Q: Which surface of the target does this antibody Fv cover? The target is a DUF2783 domain-containing protein from Alphaproteobacteria.

Target: MTNLNTRLLQAHAAGDTKSISALYEEAADAATDDDAAGFFLTHAYVHALEAGLPSVEQLRDRLIKMGRDVPQG

Starting Fv: VH: QVQLVQSGAEVKKPGSSVKVSCKASGGTFRYVLISWVRQAPGQGLEYLGEVLSISPITNYNKKFKGRVTITADKSTSTAYMELSSLRSEDTAVYYCARFDILDSNGLRELDYWGQGTMVTVSS VL: DVVMTQSPLSLPVTLGQPASISCRSSQSLLYLLDQNGLNWFQQRPGQSPRRLIYKASNRSSGVPDRFSGSGSGTDFTLKISRVEAEDVGVYYCMQGLHTPPTFGQGTKLEIK

Predicted complex (target, then binder):
């Protein structure tokens, strides 16, 4: 099994922007807390935006839902 | 060359709010995270939160428990930080700083900093 | 939060001599692409912080080559090969991998 770091290295080396965005989304799914997840999703979103990927809308929706679900102090 | 220019010094009373601006010029404002960091007199650096330049996506340091609101206006290349319910302990220099998401590889790096805004909270 | 511990906190140095500052992280900073999320900043008296080093060992543009960063995982070092008068100030490490990002206490470098 290829770990996330190896796959991300390969995607960067290949200039595979679709894979880069998807791998940051995978890092967000694996994150241990919402702040880390939100940070990785922001990376996935920005890479998708730069590359003009169809996933932009889905990624934006995830980020909005996370931003709206901030715990009350 | 990237420059971050902040609004001027403020003197505030306890219980009030302050809003500091950070205007970016030179270079791109497209895919940057703008972070806010403060430094009390003679003390170290403390992260407050961040906002994405092109969308209202934010992260906050939980230690501030909703007292901080950070926004960005992409049409003016300006970020804002508002701190409410001010106390004397909030007296500090407030810095904005940024990094380009496409270059960071999943890390926060703060490659350019504003000049700082002194906020003094006194009765 | 990840604790960043710097030593020494005060560093008097003779002009022209080397200086070394240690930074230790309570968690590993080694991350994707085999990169460490460790940054070094310089804050000269009365100025804002300036990034010197990112990803543990990369010098920012315009930073003199007498500054170097090294280390991996939890232990990192900033070295100045020959201290100059303009190097006076406070040096901070910052981890940018874990949320929230956190800073070391600072190391005040002075010319003795």
């Amino acid at each position: 099994m290829t770990n996330l770091n190896t796959r991300l290295l390969q995607a960067h080396a290949a200039g595979d922007t679709k894979s880069i965005s998807a791998l940051y989304e995978e890092a967000a799914d694996a994150a241990t807390d919402d702040d880390a997840a939100g940070f990785f999703l922001t990376h996935a979103y920005v890479h998708a935006l730069e590359a003009g990927l169809p996933s932009v809308e889905q990624l934006r929706d995830r980020l909005i839902k996370m931003g709206r679900d901030v715990p009350q102090g | 060359q990237v420059q971050l220019v902040q609004s001027g010094a403020e003197v505030k009373k306890p219980g009030s709010s302050v809003k500091v601006s950070c205007k970016a010029s030179g270079g791109t404002f497209r895919y940057v995270l703008i972070s806010w960091v403060r430094q009390a007199p003679g003390q170290g650096l403390e992260y407050l939160g961040e906002v994405l330049s092109i969308s209202p996506i934010t992260n906050y340091n939980k230690k501030f428990k909703g007292r901080v609101t950070i926004t960005a206006d992409k049409s003016t290349s300006t970020a804002y930080m508002e701190l409410s319910s001010l106390r004397s302990e909030d007296t500090a220099v407030y810095y904005c700083a940024r990094f380009d998401i496409l270059d960071s590889n999943g890390l926060r790096e703060l490659d350019y900093w504003g000049q700082g805004t002194m906020v003094t909270v006194s009765s | 939060d990840v604790v960043m511990t710097q030593s020494p906190l005060s560093l008097p140095v003779t002009l022209g001599q080397p200086a070394s500052i240690s930074c230790r992280s309570s968690q590993s900073l080694l991350y994707l692409l085999d990169q460490n999320g460790l940054n070094w900043f310089q804050q000269r008296p009365g100025q804002s912080p300036r990034r010197l080093i990112y990803k543990a060992s990369n010098r920012s543009s315009g930073v003199p080559d007498r500054f170097s960063g090294s280390g991996s995982g939890t232990d990192f070092t900033l070295k100045i090969s020959r201290v100059e008068a303009e190097d006076v100030g406070v040096y901070y490490c910052m981890q940018g991998l874990h949320t929230p990002p956190t800073f070391g206490q600072g190391t005040k470098l002075e010319i003795k």

A: It covers a largely helical surface, where aromatic and aliphatic side chains lie among histidines and acidic residues. Every structure and binding outcome here comes from computation, not experiment. Residues are numbered sequentially along each chain, not by an antibody scheme. Each variant is compared with the parent, the best design so far.

Q: What does heavy-chain Ile101Val do?

A: Ile101, in CDR-H3, rests against target His43 and Val46. Predicted binding is unchanged. Valine keeps both contacts, so the extra carbon seems dispensable. Hydrogen bonds appear elsewhere, to target Tyr24, Arg68 and Val70, without net benefit.

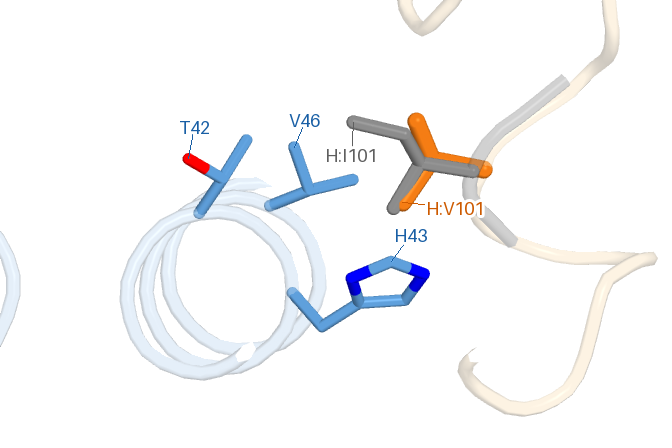
Heavy-chain Ile101Val beside target Thr42, His43 and Val46, with the old side chain gray, the new one orange and target residues blue. Only one of the repeated predictions is pictured each time, with dashes for its possible hydrogen bonds; the text counts only contacts that most of the models share.

Q: And heavy-chain Leu102Phe, next door?

A: Leu102 lies against target Val46, His47 and Glu50. The mutation is predicted to be neutral. The ring meets the same residues, while polar contacts elsewhere are gained with target Glu50 and Tyr24 and lost with Asp35 and His43, perhaps cancelling out.

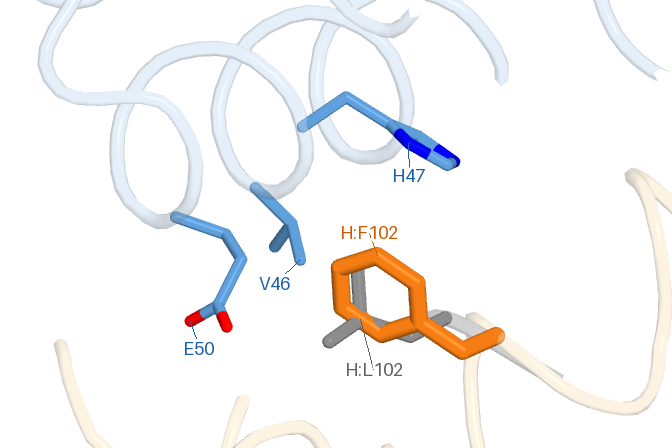
Heavy-chain Leu102Phe with target Val46, His47 and Glu50.

Q: How about heavy-chain Leu107Ile?

A: This CDR-H3 leucine only grazes target Phe39 and His43. The swap is predicted to be harmless. Isoleucine brushes Phe39, probably too lightly for its branching to matter, and heavy-chain Arg30 gains a salt bridge to target Glu50.

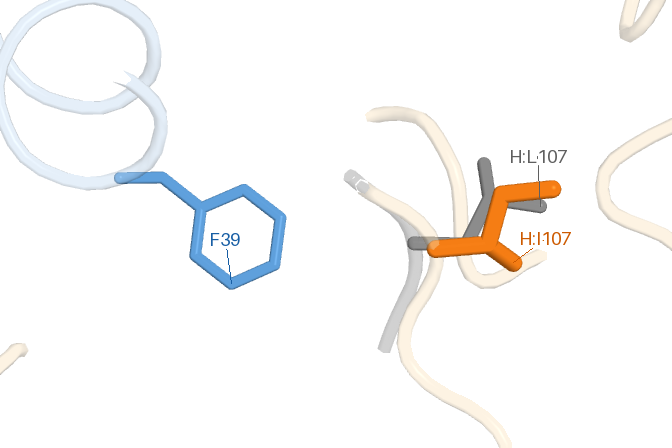
Heavy-chain Leu107Ile near target Phe39.

Q: What happens with heavy-chain Ile57Val?

A: Ile57, in CDR-H2, contacts target Tyr45 and Leu63. Predicted binding is unchanged. Valine meets target Thr42, Leu63 and Asp69, and heavy-chain Pro56 reaches target Val70. The patch apparently accepts a smaller nonpolar group.

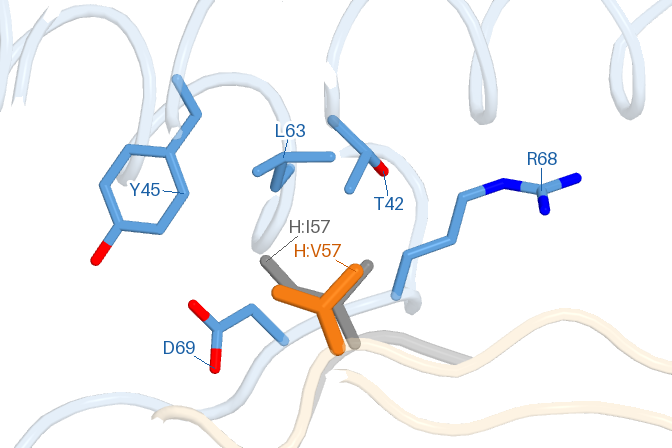
Heavy-chain Ile57Val among target Thr42, Tyr45, Leu63, Arg68 and Asp69.

Q: And heavy-chain Ile57Asp?

A: The parent still has isoleucine against target Tyr45 and Leu63. With aspartate, predicted binding is weaker. The model gives no reliable placement, but burying a charge against that nonpolar patch is a plausible cost that valine avoids.

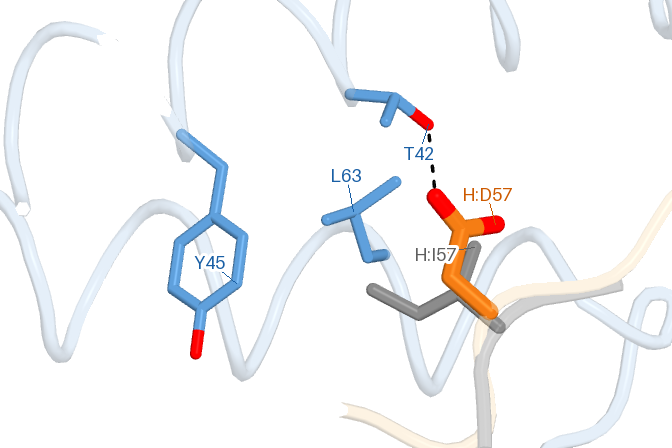
Heavy-chain Ile57Asp with target Thr42, Tyr45 and Leu63.

Q: What about heavy-chain Ser104Lys?

A: Ser104, in CDR-H3, hydrogen-bonds to target His43. This variant is less likely to bind, by the model. Its bound arrangement is uncertain, so contacts cannot be assigned; a long, charged chain may fit poorly where a small hydroxyl sits.

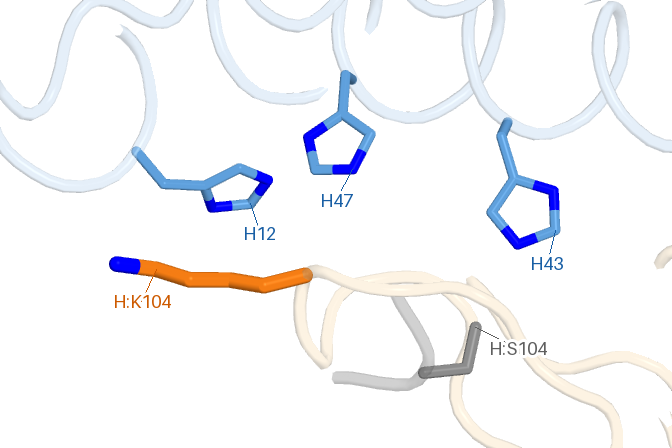
Heavy-chain Ser104Lys, laid onto the parent's pose, near target His12, His43 and His47.

Q: What comes of heavy-chain Leu33Met + light-chain Leu33Met?

A: The CDR-H1 leucine touches target Phe39. The CDR-L1 leucine sits against target Leu8, Leu9 and His12, its backbone hydrogen-bonded to Asn5. Predicted binding is stronger, and this variant replaces the starting design as parent. Both methionines keep those contacts. Their flexibility may allow a closer fit, though this pair alone cannot show which matters.

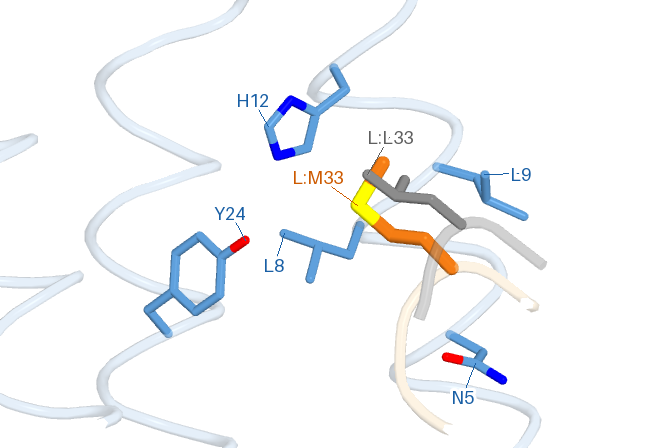
Light-chain Leu33Met with target Asn5, Leu8, Leu9, His12 and Tyr24.

Q: What does light-chain Asp34Ser do?

A: Asp34, in CDR-L1, hydrogen-bonds to target Asn5. The mutation is predicted to be neutral. Serine makes no consistent target contact, suggesting that the aspartate's bond contributes little.

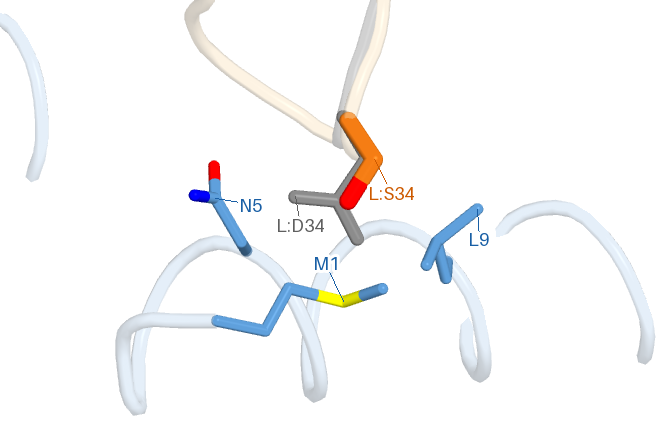
Light-chain Asp34Ser near target Met1, Asn5 and Leu9.

Q: And the reversal, light-chain Met33Leu?

A: Met33 contacts target Leu8, Leu9 and His12, and Asn5 through its backbone. Predicted binding is unchanged. Leucine keeps these contacts, though heavy-chain Ser104 loses its bond to target His43. The pair's advantage therefore probably comes mainly from heavy-chain Met33. The parent retains both methionines.

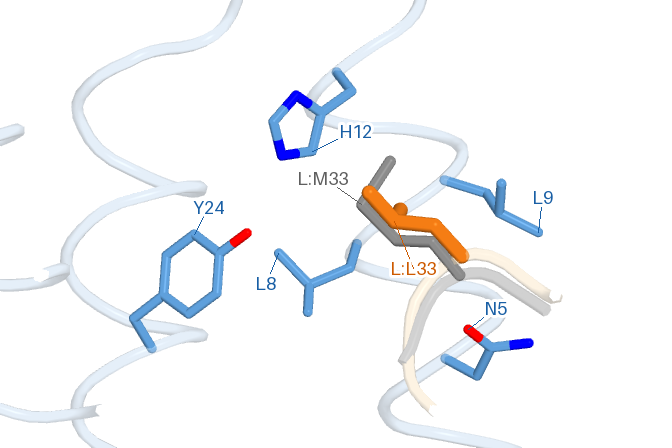
Light-chain Met33Leu with target Asn5, Leu8, Leu9, His12 and Tyr24.

Q: How does heavy-chain Ser104Asn + Arg108Glu fare?

A: Ser104 bonds to target His43, and Arg108, also in CDR-H3, leans on target Phe39. The combination is predicted to be deleterious. Asparagine preserves the hydrogen bond, while glutamate hardly reaches Phe39. Lost packing or reversed charge could be responsible, but neither mutation is isolated.

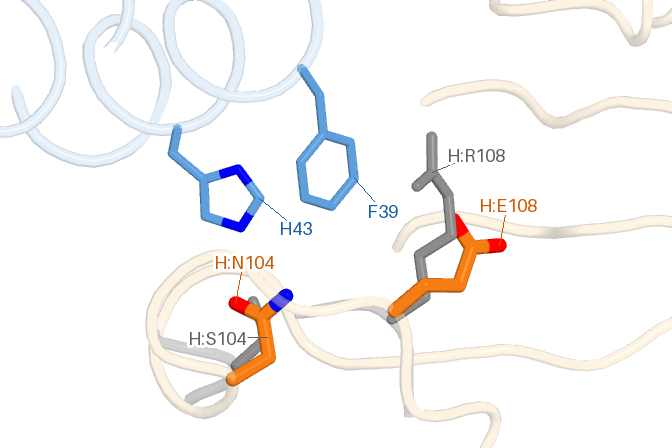
Heavy-chain Ser104Asn + Arg108Glu beside target Phe39 and His43.

Q: What does heavy-chain Ile57Val do in this parent?

A: Here Ile57 touches target Thr42, Tyr45, Leu63 and Arg68. The change is again predicted to be harmless. Valine contacts target Thr42, Leu63 and Asp69, while heavy-chain Ser55 settles against target Tyr45, possibly compensating.

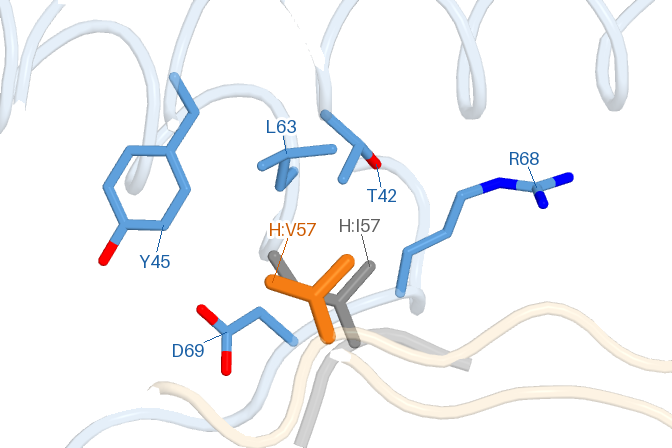
Heavy-chain Ile57Val with target Thr42, Tyr45, Leu63, Arg68 and Asp69.

Q: And heavy-chain Leu102Ile?

A: Leu102 still covers target Val46, His47 and Glu50. Predicted binding is unchanged. Isoleucine covers them too, as phenylalanine does, so exact shape seems unimportant among these hydrophobic residues.

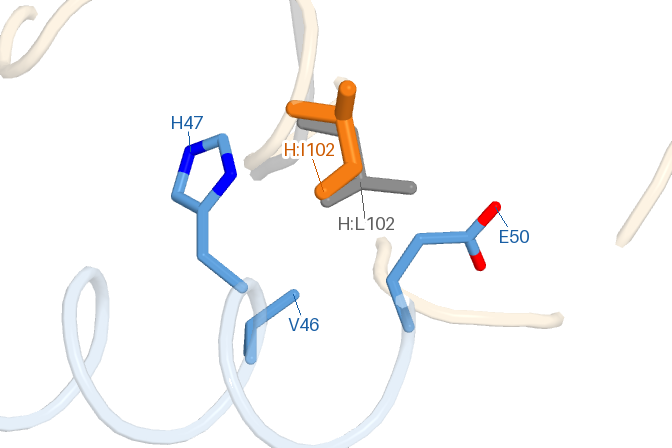
Heavy-chain Leu102Ile beside target Val46, His47 and Glu50.

Q: What about heavy-chain Arg108Leu?

A: Arg108 lies against target Phe39. Predicted binding is reduced. Leucine still contacts the ring, but the salt bridge from heavy-chain framework Lys62 to target Asp35 disappears. Arginine may offer the aromatic ring a cation–π attraction that neither leucine nor glutamate can supply.

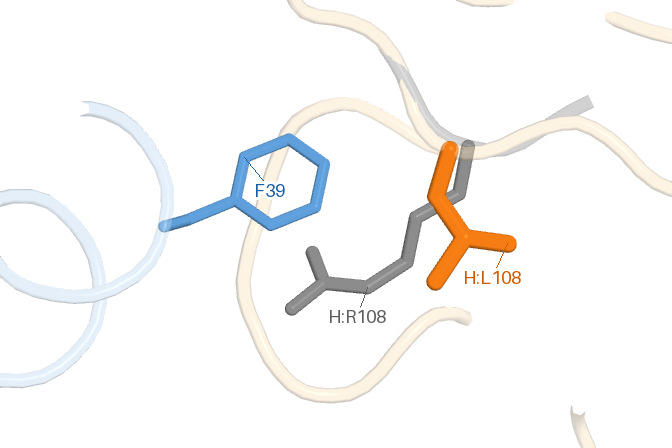
Heavy-chain Arg108Leu beside target Phe39.

Q: What happens with light-chain Thr99Phe?

A: Thr99, in CDR-L3, touches target Asp35. The mutation is predicted to be beneficial and joins the parent. Phenylalanine also rests on Asp35, which trades its salt bridge with heavy-chain Lys62 for a hydrogen bond with heavy-chain Asn59. Heavy-chain Gly106 loses its backbone bond to target Tyr24. The larger side chain may fill this part of the interface better.

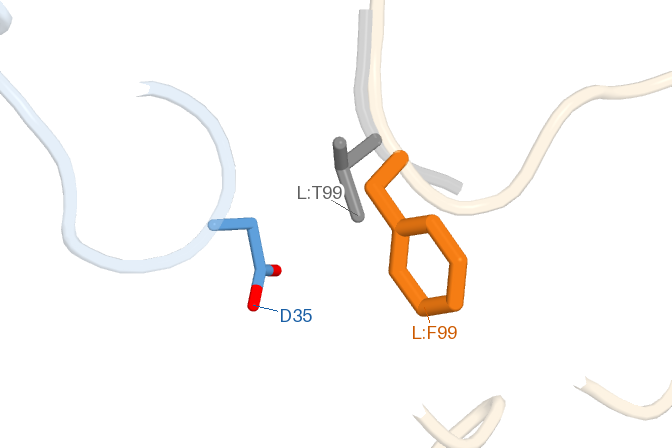
Light-chain Thr99Phe beside target Asp35.

Q: And light-chain Tyr31Gly?

A: This CDR-L1 tyrosine lies against target Met1 and Phe40. Predicted binding is improved, making this the parent. Glycine has no lasting target contact, and light-chain Leu32 loses touch with target Leu4. These losses do not explain the gain; perhaps removing the ring lets the loop settle more comfortably.

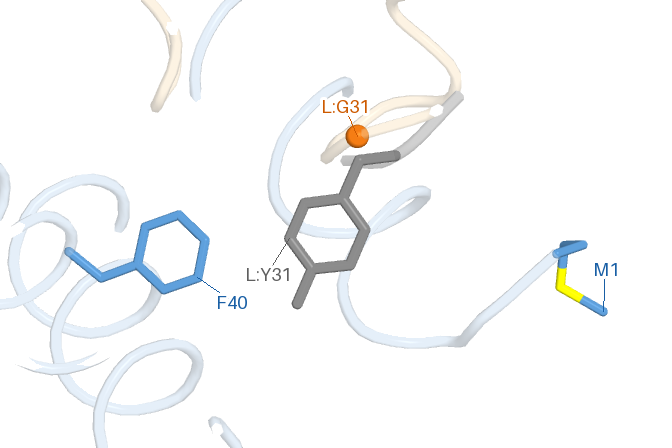
Light-chain Tyr31Gly near target Met1 and Phe40.

Q: How does heavy-chain Leu107Phe + Arg108Leu fare?

A: Leu107 skims target Phe39 and His43, while Arg108 rests on Phe39. Predicted binding is far weaker. The new residues make similar contacts, but heavy-chain Met33 leaves target Phe39, and heavy-chain Asn59 switches its hydrogen bond from target Asp35 to Arg68. Losing arginine probably contributes, given its effect in an earlier parent. The added ring may disturb packing further, but its share is unresolved.

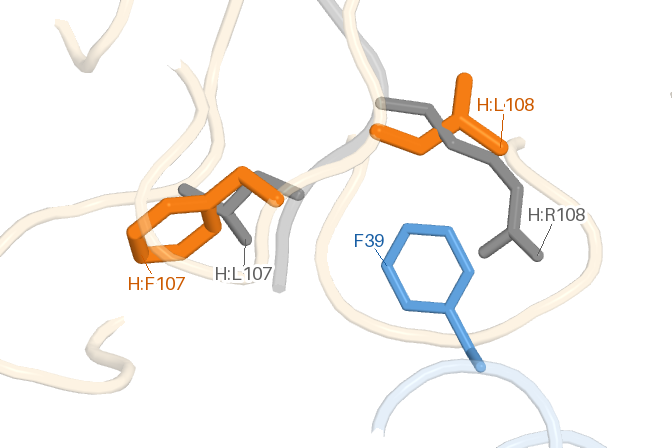
Heavy-chain Leu107Phe + Arg108Leu beside target Phe39.

Q: Which design ranks best overall?

A: It carries heavy-chain Leu33Met with light-chain Tyr31Gly + Leu33Met + Thr99Phe. Its predicted binding is far stronger than the starting design's, and its interface is modelled with confidence.

Final Fv: VH: QVQLVQSGAEVKKPGSSVKVSCKASGGTFRYVMISWVRQAPGQGLEYLGEVLSISPITNYNKKFKGRVTITADKSTSTAYMELSSLRSEDTAVYYCARFDILDSNGLRELDYWGQGTMVTVSS VL: DVVMTQSPLSLPVTLGQPASISCRSSQSLLGLMDQNGLNWFQQRPGQSPRRLIYKASNRSSGVPDRFSGSGSGTDFTLKISRVEAEDVGVYYCMQGLHFPPTFGQGTKLEIK

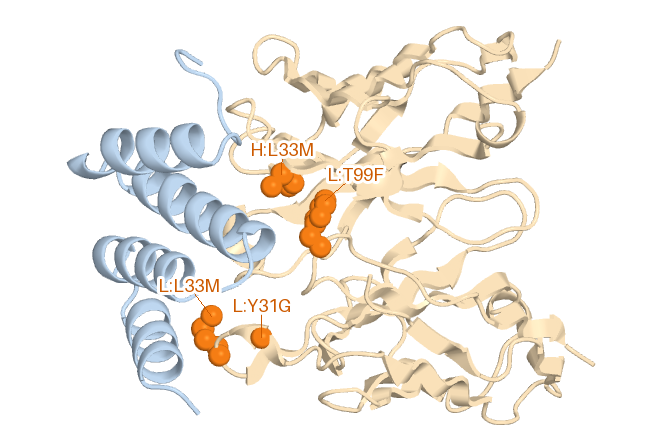
The whole final complex, with the target pale blue, the binder pale orange and side chains that differ from the start as orange spheres.

Q: What does this target want from a binder?

A: The predictions favor surrounding target Phe39 with heavy-chain Met33, Phe99 and Arg108, although that phenylalanine is never varied. They favor hydrophobic residues at heavy-chain 101 and 102, over target Val46, and at heavy-chain 57, against target Leu63, with some freedom in size. A small hydrogen-bonding residue at heavy-chain 104 suits target His43.

On the light chain, they favor phenylalanine at 99 beside target Asp35, glycine over tyrosine at 31, and either leucine or methionine at 33 against target Leu8, Leu9 and His12. On the heavy chain, they argue against aspartate at 57, lysine at 104, and giving up Arg108, even for a leucine that keeps the contact.